# Editing a minibinder against Vibrio ishigakensis ZapC

The target is the cell division protein ZapC from Vibrio ishigakensis.

Target sequence: MMLEISEEMVFRADLPRKVLVESAFKPQPFSVEDAHLYEMFQHSVRGLDISVPRQAELILKAVTVKRFHKPVQPKSWFFDSCGDDYQPEEGEIVELSNGLNSGVFLVVEASETASIVVSVNLEDFYLTESKTLAFCQPIKVMHDRMRPANAIYTQTNIRLVS

Starting binder: QKKKYKYHVRIEIKDKNGVVIKEYFYDVEVDDDYGMSEDDAMNLILHHLLITRYISFLKTAPKGSTVYVRARRIDTGKYKNKKIKIPQ

Co-folded model of the target and the binder:
């Protein structure tokens, strides 16, 4: 999928084709609404310990997901339950965990009970021993699996928290 | 923190007749992009610079203007240019 900002400025999104609506694969004019979405996500993303080009990549993919993600059912069984009564906001950074790892995710679209989030982890997040989410890849998860990221992911040795 | 890269950035706004209305110059310092190619990193930096200023350009530039951004990576001398047109 390519997001075309101008004839000379094209962003290549390598998001899964099966999760995006068909219009995502046609040239799309950049809009004021896209700029506002970018600013909204930037508020949280600029605090991540990743380089500016990686931040830009993440925000652009979050905007793409926000605009073009198909309706899907949550895939919450990959994650441990955390509790009730949490309602994340779009642009918020949340933590998800399972028996294999913990990681941080950017909330892209929040509904009443579930949200589409994208992985902020530069390294693959393991859903199972054989199934992973790469950086920027989306997944829909019920809110009772999420908690606010209390600690900023300051790093591993590297860029991202875990 | 590890390696940092420096860019010299020029942003130039031209009206529909090609007349330069405004110019901005500044330096940008960026942490290592961790395995991203130089070309991809520069494209993303230019996207970021244009997008984060787009609303401001809409408010302050005449209709039909074009905004040009040029970044030069200091250690390699490489240039990238991007532009975005302000709608009428």
């Amino acid at each position: 999928m390519m997001l075309e900002i101008s004839e000379e400025m094209v962003f290549r999104a390598d998001l899964p084709r099966k999760v995006l609506v068909e219009s995502a694969f046609k040239p799309q004019p950049f809009s004021v609404e896209d700029a506002h979405l970018y600013e909204m996500f930037q508020h949280s993303v600029r605090g991540l310990d990743i380089s500016v080009p990686r931040q830009a990549e993440l925000i652009l993919k979050a905007v793409t997901v926000k605009r073009f993600h198909k309706p899907v059912q949550p895939k919450s069984w990959f994650f441990d339950s955390c509790g009730d009564d949490y309602q994340p906001e779009e642009g918020e950074i949340v933590e998800l965990s399972n028996g294999l790892n913990s990681g941080v995710f950017l909330v892209v679209e929040a509904s009443e009970t579930a949200s589409i989030v994208v992985s902020v982890n530069l390294e693959d997040f393991y859903l199972t021993e054989s199934k992973t989410l790469a950086f920027c890849q989306p997944i829909k998860v019920m809110h009772d699996r999420m908690r606010p990221a209390n600690a900023i992911y300051t790093q591993t040795n590297i860029r991202l928290v875990s | 923190q590890k390696k940092k890269y420096k860019y010299h950035v020029r942003i130039e706004i031209k009206d529909k007749n090609g007349v330069v209305i405004k110019e901005y110059f500044y330096d940008v310092e960026v942490d290592d992009d961790y395995g991203m190619s130089e070309d991809d990193a520069m494209n993303l930096i230019l996207h970021h610079l244009l997008i984060t200023r787009y609303i401001s350009f809409l408010k302050t530039a005449p209709k039909g203007s074009t905004v040009y951004v040029r970044a030069r990576r200091i250690d390699t001398g490489k240039y990238k240019n991007k532009k975005i047109k302000i709608p009428q």

No binding was measured; every structure and outcome here is a computed prediction.

## Step 1: Asp31 to Tyr, Leu46 to Tyr

The binder's loop residue Asp31 sits near a like charge, target Asp49, while Leu46 in its helix grazes target Met9. These edits are expected to lower affinity sharply, so the starting binder remains the parent, the best design so far.

Tyr31 rests against target Ser51, and Tyr46 still only grazes Met9. The pose shifts, costing binder His48 its packing on target Tyr38 and binder Lys83 its backbone hydrogen bond to target Ser6. That disruption probably outweighs any relief of charge repulsion.

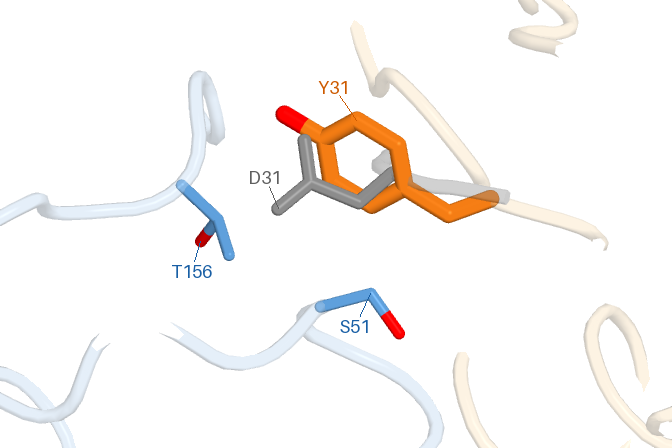
Asp31 to Tyr near target Ser51 and Thr156, with the old binder overlaid on the new pose; close-ups show old side chains gray, new ones orange and target residues blue. Here and below, any dashes link polar atoms that lie close in one sampled model; some don't hold up in repeat predictions, and the text doesn't count them.

## Step 2: Leu44 to Phe, Lys82 to Thr

Binder helix residue Leu44 lies against target Phe11, Pro53, Ala56 and Glu57. Lys82, on a binder strand, hydrogen-bonds to the backbone of target Glu8 and touches Met9. The variant gives predicted parity in affinity, and the parent stays.

Phe44 keeps leucine's partners and adds target Leu60, suggesting room for a larger hydrophobic group. Thr82 hydrogen-bonds to target Ser6 instead. Binder His48 loses packing on target Tyr38 and Gln42, so gains and losses may cancel.

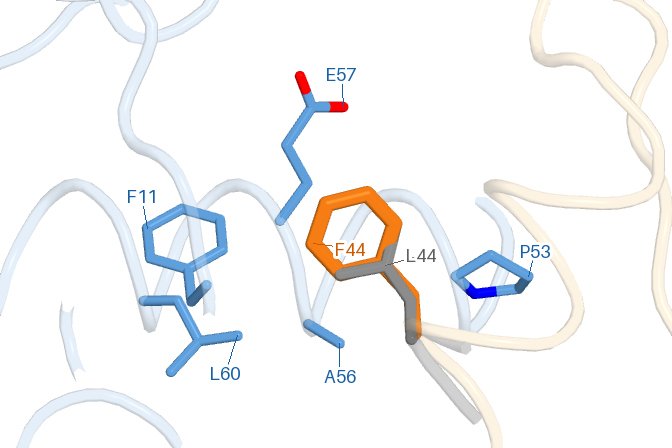
Leu44 to Phe among target Phe11, Pro53, Ala56, Glu57 and Leu60.

## Step 3: His47 to Met, Thr52 to Leu

In the binder helix, His47 contacts target Ile5, Met9 and Phe11, and Thr52 contacts target Tyr38. Predicted affinity increases, and this variant becomes the parent.

Met47 keeps histidine's partners and adds target Val10, while Leu52 extends to target Gln42, which binder His48 releases. Flexible, nonpolar methionine plausibly suits this greasy patch better than a polar ring, though either edit could supply the gain.

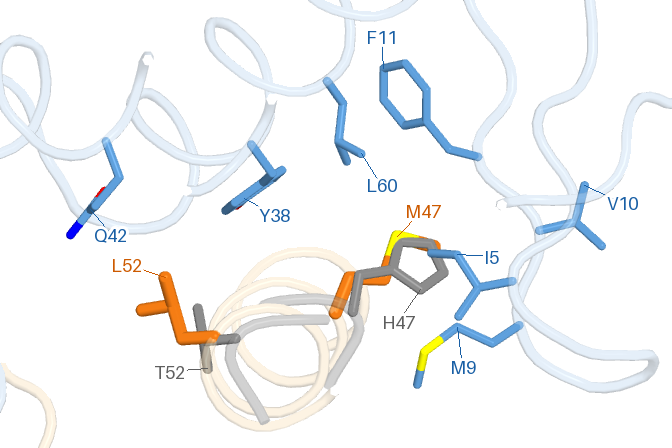
His47 to Met and Thr52 to Leu with target Ile5, Met9, Val10, Phe11, Tyr38 and Gln42.

## Step 4: Leu49 to Trp, Ile51 to Trp

Binder helix residue Leu49 touches target Ile158, and Ile51 nestles among target Ile5, Phe30 and Tyr38. I'd call this pair a heavy loser for predicted binding, and it is dropped.

Trp49 finds no steady partner. Trp51 keeps isoleucine's neighbors, but binder Leu52 loses target Tyr38. The bulky indole at position 51 may crowd a site already well filled.

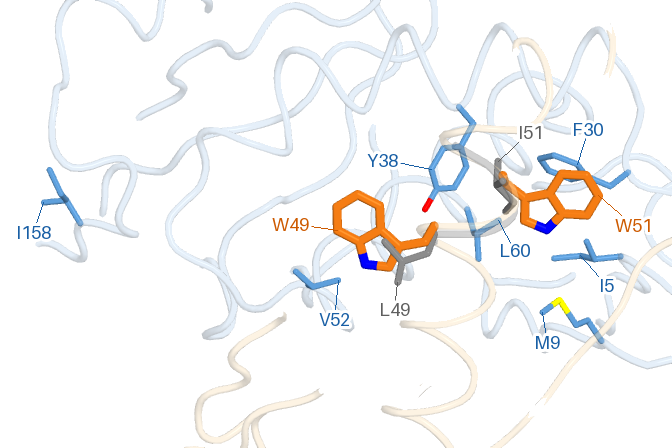
Leu49 to Trp and Ile51 to Trp with target Ile5, Phe30, Tyr38 and Ile158.

## Step 5: Met47 to Ser, His48 to Leu

Binder Met47 covers the target patch from Ile5 to Phe11. Its neighbor His48 hydrogen-bonds to target Tyr38 and packs against Tyr38, Val52 and Ala56. Relative to the parent, predicted binding deteriorates severely, and neither edit is kept.

The model cannot place this binder reliably, so new contacts are unknown. Serine gives up nonpolar surface and leucine cannot make the hydrogen bond; either could matter.

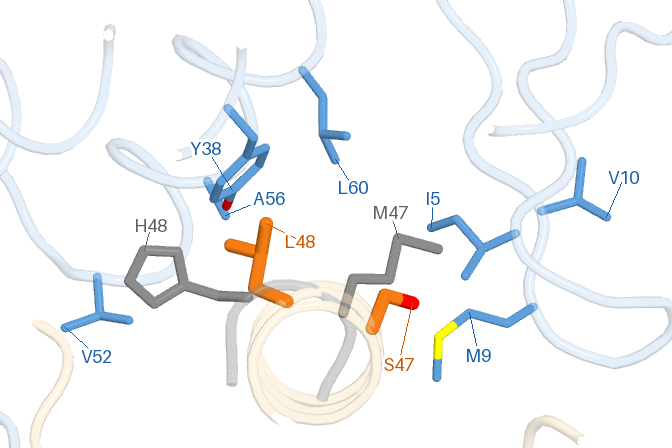
Met47 to Ser and His48 to Leu, overlaid on the parent's pose, with target Ile5, Met9, Tyr38, Val52 and Ala56.

## Step 6: Leu46 to Ala, Tyr54 to Thr

Along the binder helix, Leu46 brushes target Met9 and Tyr54 leans on target Ala35. These edits are expected to lower affinity greatly, leaving the parent unchanged.

Ala46 remains marginal, and Thr54 makes no lasting contact. Losing the aromatic ring's cover may hurt, as might removing side chains that support the binder's own fold.

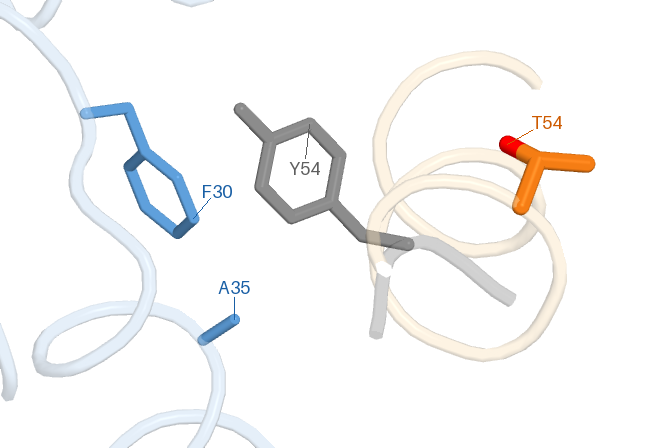
Tyr54 to Thr beside target Phe30 and Ala35.

## Step 7: His48 to Lys, Ile55 to Thr

Binder His48 holds target Tyr38, Val52 and Ala56, while Ile55, two helical turns along, meets target Ala35 and His36. The variant brings a large predicted affinity loss and is discarded.

No trustworthy pose emerges. Lysine would put a flexible, charged chain where a compact ring fitted, and threonine would make a nonpolar contact more polar. Their effects cannot be separated.

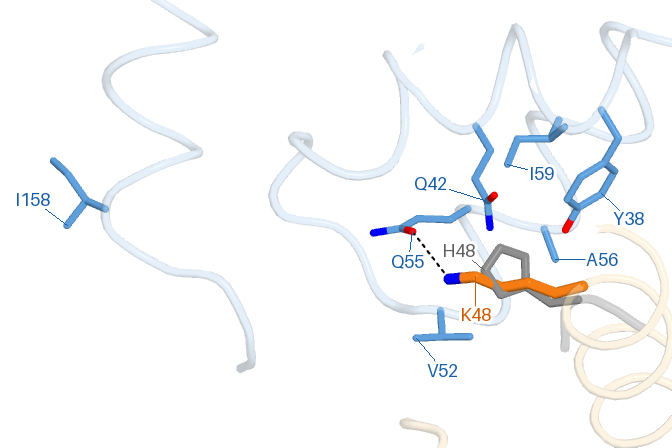
His48 to Lys with target Tyr38, Gln42, Val52 and Ala56.

## Step 8: Glu23 to Lys, Leu44 to Glu

Binder strand residue Glu23 just reaches target Ser162, and Leu44 sits among target Phe11, Pro53, Ala56 and Glu57. With the parent as reference, computed affinity decreases, so the parent stays.

Lys23 has no stable contact. Glu44 keeps Pro53 and Glu57 but loses Phe11 and Ala56, and binder Ile51 loses target Ile5. A carboxylate probably fits poorly in a hydrophobic site bordered by another glutamate.

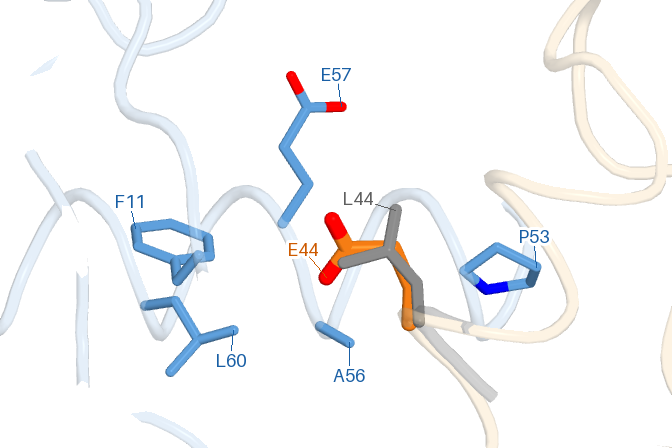
Leu44 to Glu among target Phe11, Pro53, Ala56 and Glu57.

## Step 9: Val28 to Ile, Leu49 to Arg

The binder's strand residue Val28 and helix residue Leu49 both touch target Ile158. I'd call these edits a loser for modelled binding, and they are not carried forward.

Neither replacement holds a steady target contact, although binder Asp33 gains a backbone hydrogen bond to target Arg54. Losing the nonpolar packing around Ile158 may contribute.

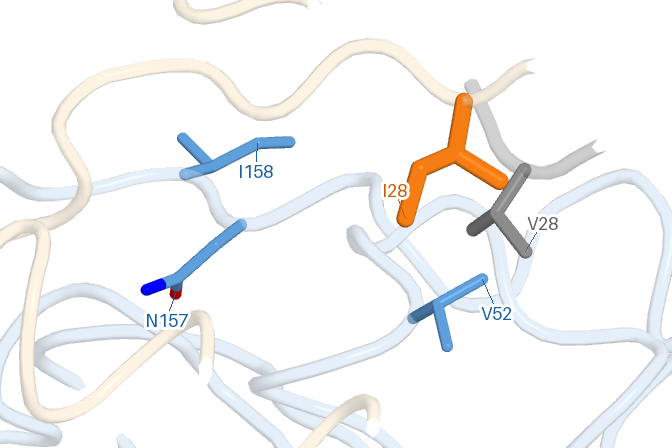
Val28 to Ile near target Val52, Asn157 and Ile158.

## Step 10: Ile45 to Asn, Leu50 to Tyr

In the binder helix, Ile45 rests on target Pro53 and Leu50 on target Met9. Predicted binding persists about unchanged, and the parent is retained.

Asn45 still meets Pro53, and Tyr50 adds target Ile5. Binder Asp33 gains a salt bridge with target Arg54, while binder His48 loses target Ala56. Both edited positions appear to tolerate some polarity.

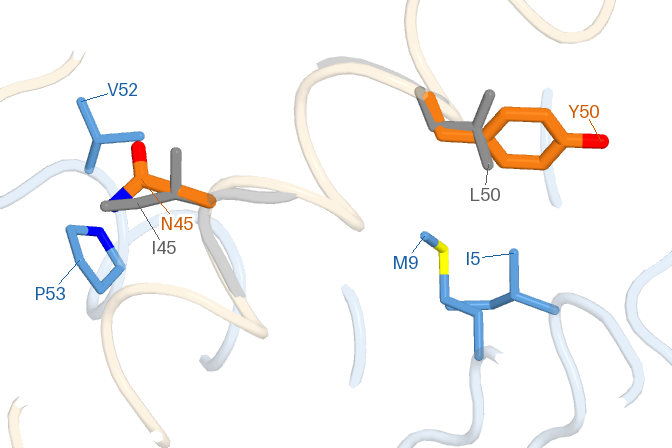
Ile45 to Asn and Leu50 to Tyr with target Ile5, Met9, Val52 and Pro53.

## Step 11: Asp27 to Trp, Ile51 to Tyr

Binder strand residue Asp27 makes a backbone hydrogen bond and a salt bridge with target Arg159, and touches Val161. Binder Ile51 contacts target Ile5, Phe30 and Tyr38. The edits are expected to lower affinity and are dropped.

Trp27 loses aspartate's contacts, while Tyr51 keeps isoleucine's and adds target Leu60. The missing salt bridge could explain the decline, as could crowding at position 51, echoing step 4.

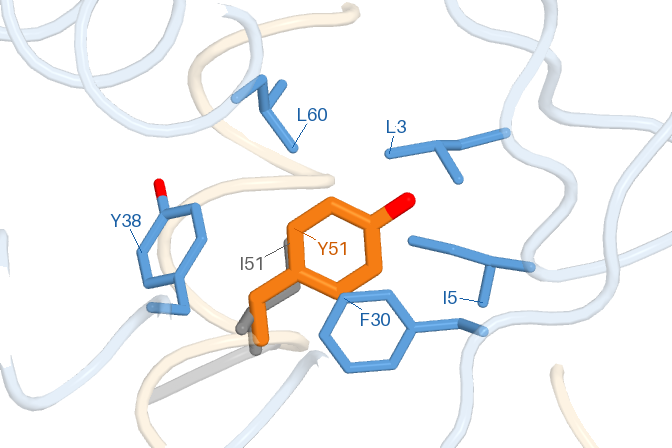
Ile51 to Tyr among target Ile5, Phe30, Tyr38 and Leu60.

## Step 12: Asp33 to Thr, Lys83 to His

Binder loop residue Asp33 has no steady partner in the parent, and strand residue Lys83 hydrogen-bonds through its backbone to target Glu8. The result is predicted parity in affinity, so the parent stands.

Thr33 skims target Ser51. His83 hydrogen-bonds to Glu8 and, through its backbone, to target Ser6. Main-chain bonding probably makes this position forgiving of side-chain changes.

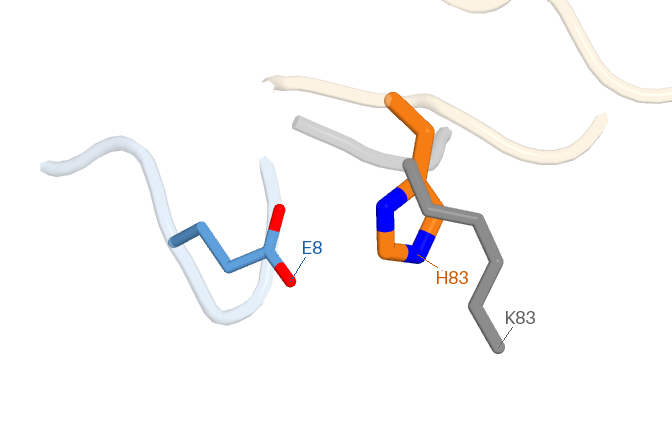
Lys83 to His beside target Glu8, with the old binder overlaid on the new pose.

## Step 13: Leu50 to Ala, Ile55 to Val

Binder helix residue Leu50 touches target Met9, and Ile55 touches target Ala35 and His36. Predicted affinity increases, making this variant the parent.

Ala50 still reaches Met9, while Val55 keeps Ala35 and trades His36 for target Glu39. Smaller side chains may let the helix settle more comfortably. However, tyrosine was also tolerated at position 50, and the contacts do not clearly explain the gain.

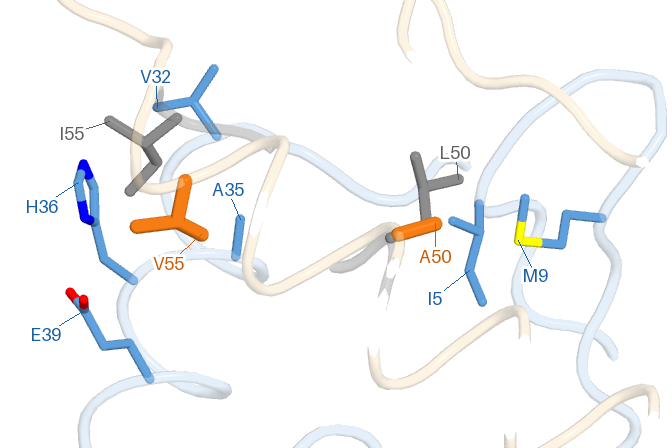
Leu50 to Ala and Ile55 to Val with target Met9, Ala35, His36 and Glu39.

## Step 14: His48 to Ser, Pro87 to Ile

Binder His48 hydrogen-bonds to target Tyr38 and packs on Val52 and Ala56. Pro87, in the binder's tail, lies on target Val32. I'd call this pair a major loser for predicted binding, and the parent stays.

Ser48 preserves the Tyr38 hydrogen bond but loses Val52 and Ala56. Ile87 makes backbone bonds with target Phe30 and Val32, while binder residues Tyr24 to Tyr26 lose contacts with the target's tail. Position 48 may need the ring's packing as well as its hydrogen bond.

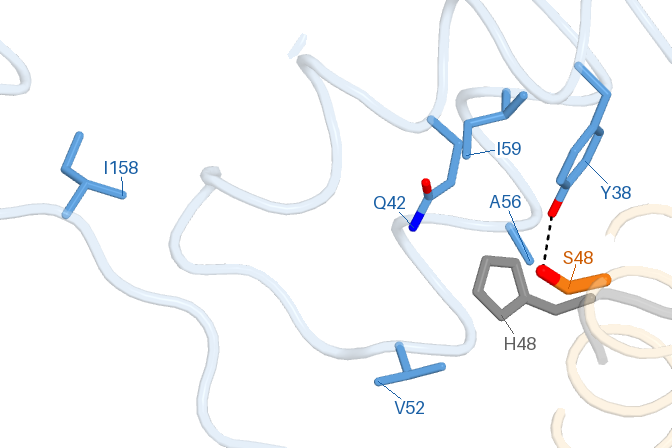
His48 to Ser with target Tyr38, Val52 and Ala56.

## Step 15: Leu44 to Glu, His48 to Trp

Binder Leu44 and His48, a helical turn apart, share target Ala56, with Leu44 also on target Phe11 and His48 bonded to target Tyr38. Relative to the parent, computed binding deteriorates drastically, and both edits are discarded.

The predicted placement is too uncertain to read contacts from. Glu44 already featured in the weaker variant of step 8, and tryptophan may be too large for histidine's site.

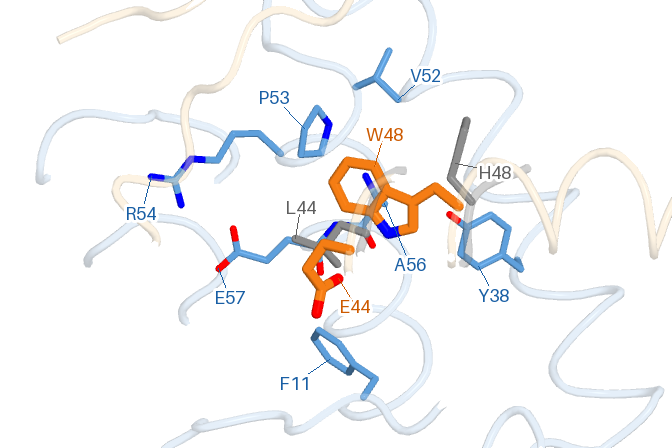
Leu44 to Glu and His48 to Trp, overlaid on the parent's pose, with target Phe11, Tyr38, Ala56 and Glu57.

## Step 16: Leu49 to Phe, Lys82 to Arg

Binder Leu49 now only grazes target Ile158. Binder Lys82 hydrogen-bonds to the backbone of target Glu8 and packs against Glu8 and Met9. These edits are expected to raise affinity, and the variant becomes the parent.

Phe49 lightly touches target Val52, and Arg82 keeps lysine's contacts. Binder Tyr34 gains target Glu123 and binder Ile51 gains target Ala35, while binder Tyr24 to Tyr26 lose contacts with the target's tail. Arginine's broad charged group may suit acidic Glu8, but the contacts leave the cause open.

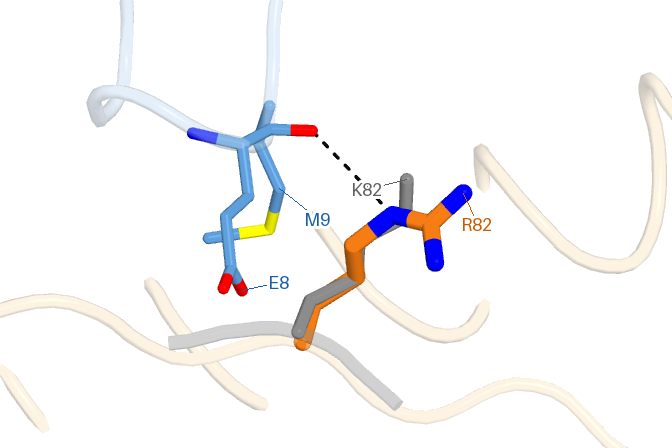
Lys82 to Arg beside target Glu8 and Met9.

## Step 17: Glu29 to Asp, Ile45 to Ala

Binder strand residue Glu29 has no consistent partner, while helix residue Ile45 lies on target Pro53. The variant gives a steep predicted affinity loss and is dropped.

Asp29 barely reaches target Ser51. Ala45 loses Pro53 and only brushes target Val52. Since asparagine kept the Pro53 contact in step 10, reach may matter more here than hydrophobicity.

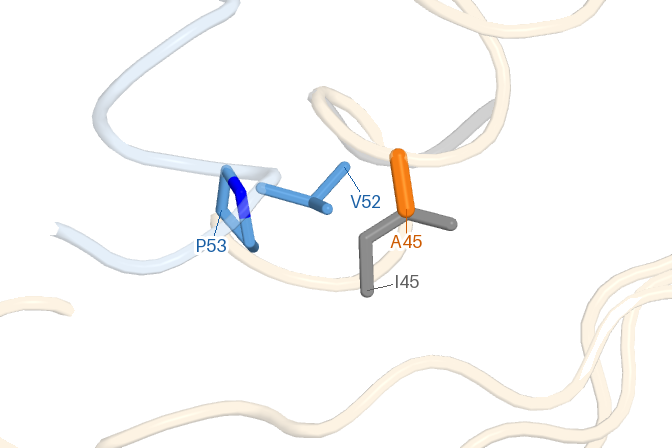
Ile45 to Ala near target Val52 and Pro53.

## Step 18: Asn81 to Lys, Ile84 to Lys

On the binder's C-terminal strand, Asn81 skims target Glu8, and Ile84 packs against target Ile5, Ser6 and Met9. Predicted affinity is roughly maintained, and the parent stays.

Lys81 remains peripheral. Lys84 keeps Ser6 and hydrogen-bonds to the Ile5 backbone, perhaps offsetting its lost nonpolar packing. Binder Arg82 loses its bond to the Glu8 backbone.

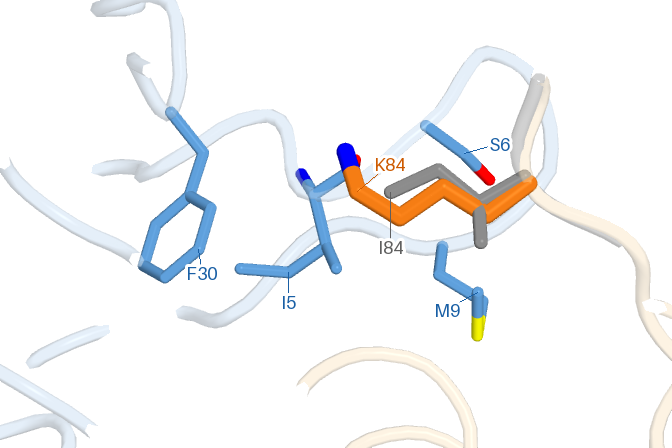
Ile84 to Lys with target Ile5, Ser6, Met9 and Phe30.

## The best design and what ZapC favors

The best design comes from step 16 and carries His47 to Met, Leu49 to Phe, Leu50 to Ala, Thr52 to Leu, Ile55 to Val and Lys82 to Arg. Its interface is confidently modelled, and its predicted binding is far better than the starting binder's.

Final binder: QKKKYKYHVRIEIKDKNGVVIKEYFYDVEVDDDYGMSEDDAMNLILMHFAILRYVSFLKTAPKGSTVYVRARRIDTGKYKNRKIKIPQ

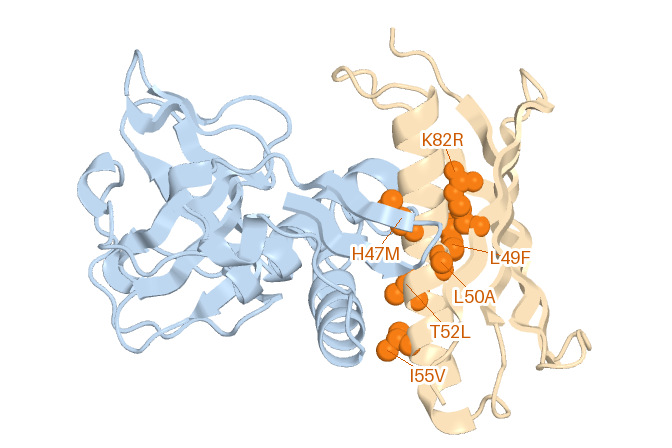
The final complex, with the target pale blue, the binder pale orange and side chains that differ from the start as orange spheres.

The predictions favor a largely nonpolar binder helix face, though edits came in pairs and individual preferences are inferences. Position 44 suits leucine or phenylalanine against target Phe11 and Ala56, and position 45 needs enough reach for target Pro53. Methionine at 47 and isoleucine at 51 cover the hydrophobic surface around target Ile5. Binder His48 combines a hydrogen bond to target Tyr38 with packing on Val52 and Ala56, and every variant replacing it fares far worse.

Further along, the predictions favor binder Leu52 against target Tyr38 and Gln42, and binder Tyr54 and Val55 over target Ala35. Binder position 50 can be small, and 49 accepts phenylalanine. Binder positions 82 to 84 accept varied side chains while hydrogen-bonding along target Ile5 to Glu8. In the binder, the predictions argue against glutamate at 44, large aromatics at 51, shortening 45 or 54, and replacing His48.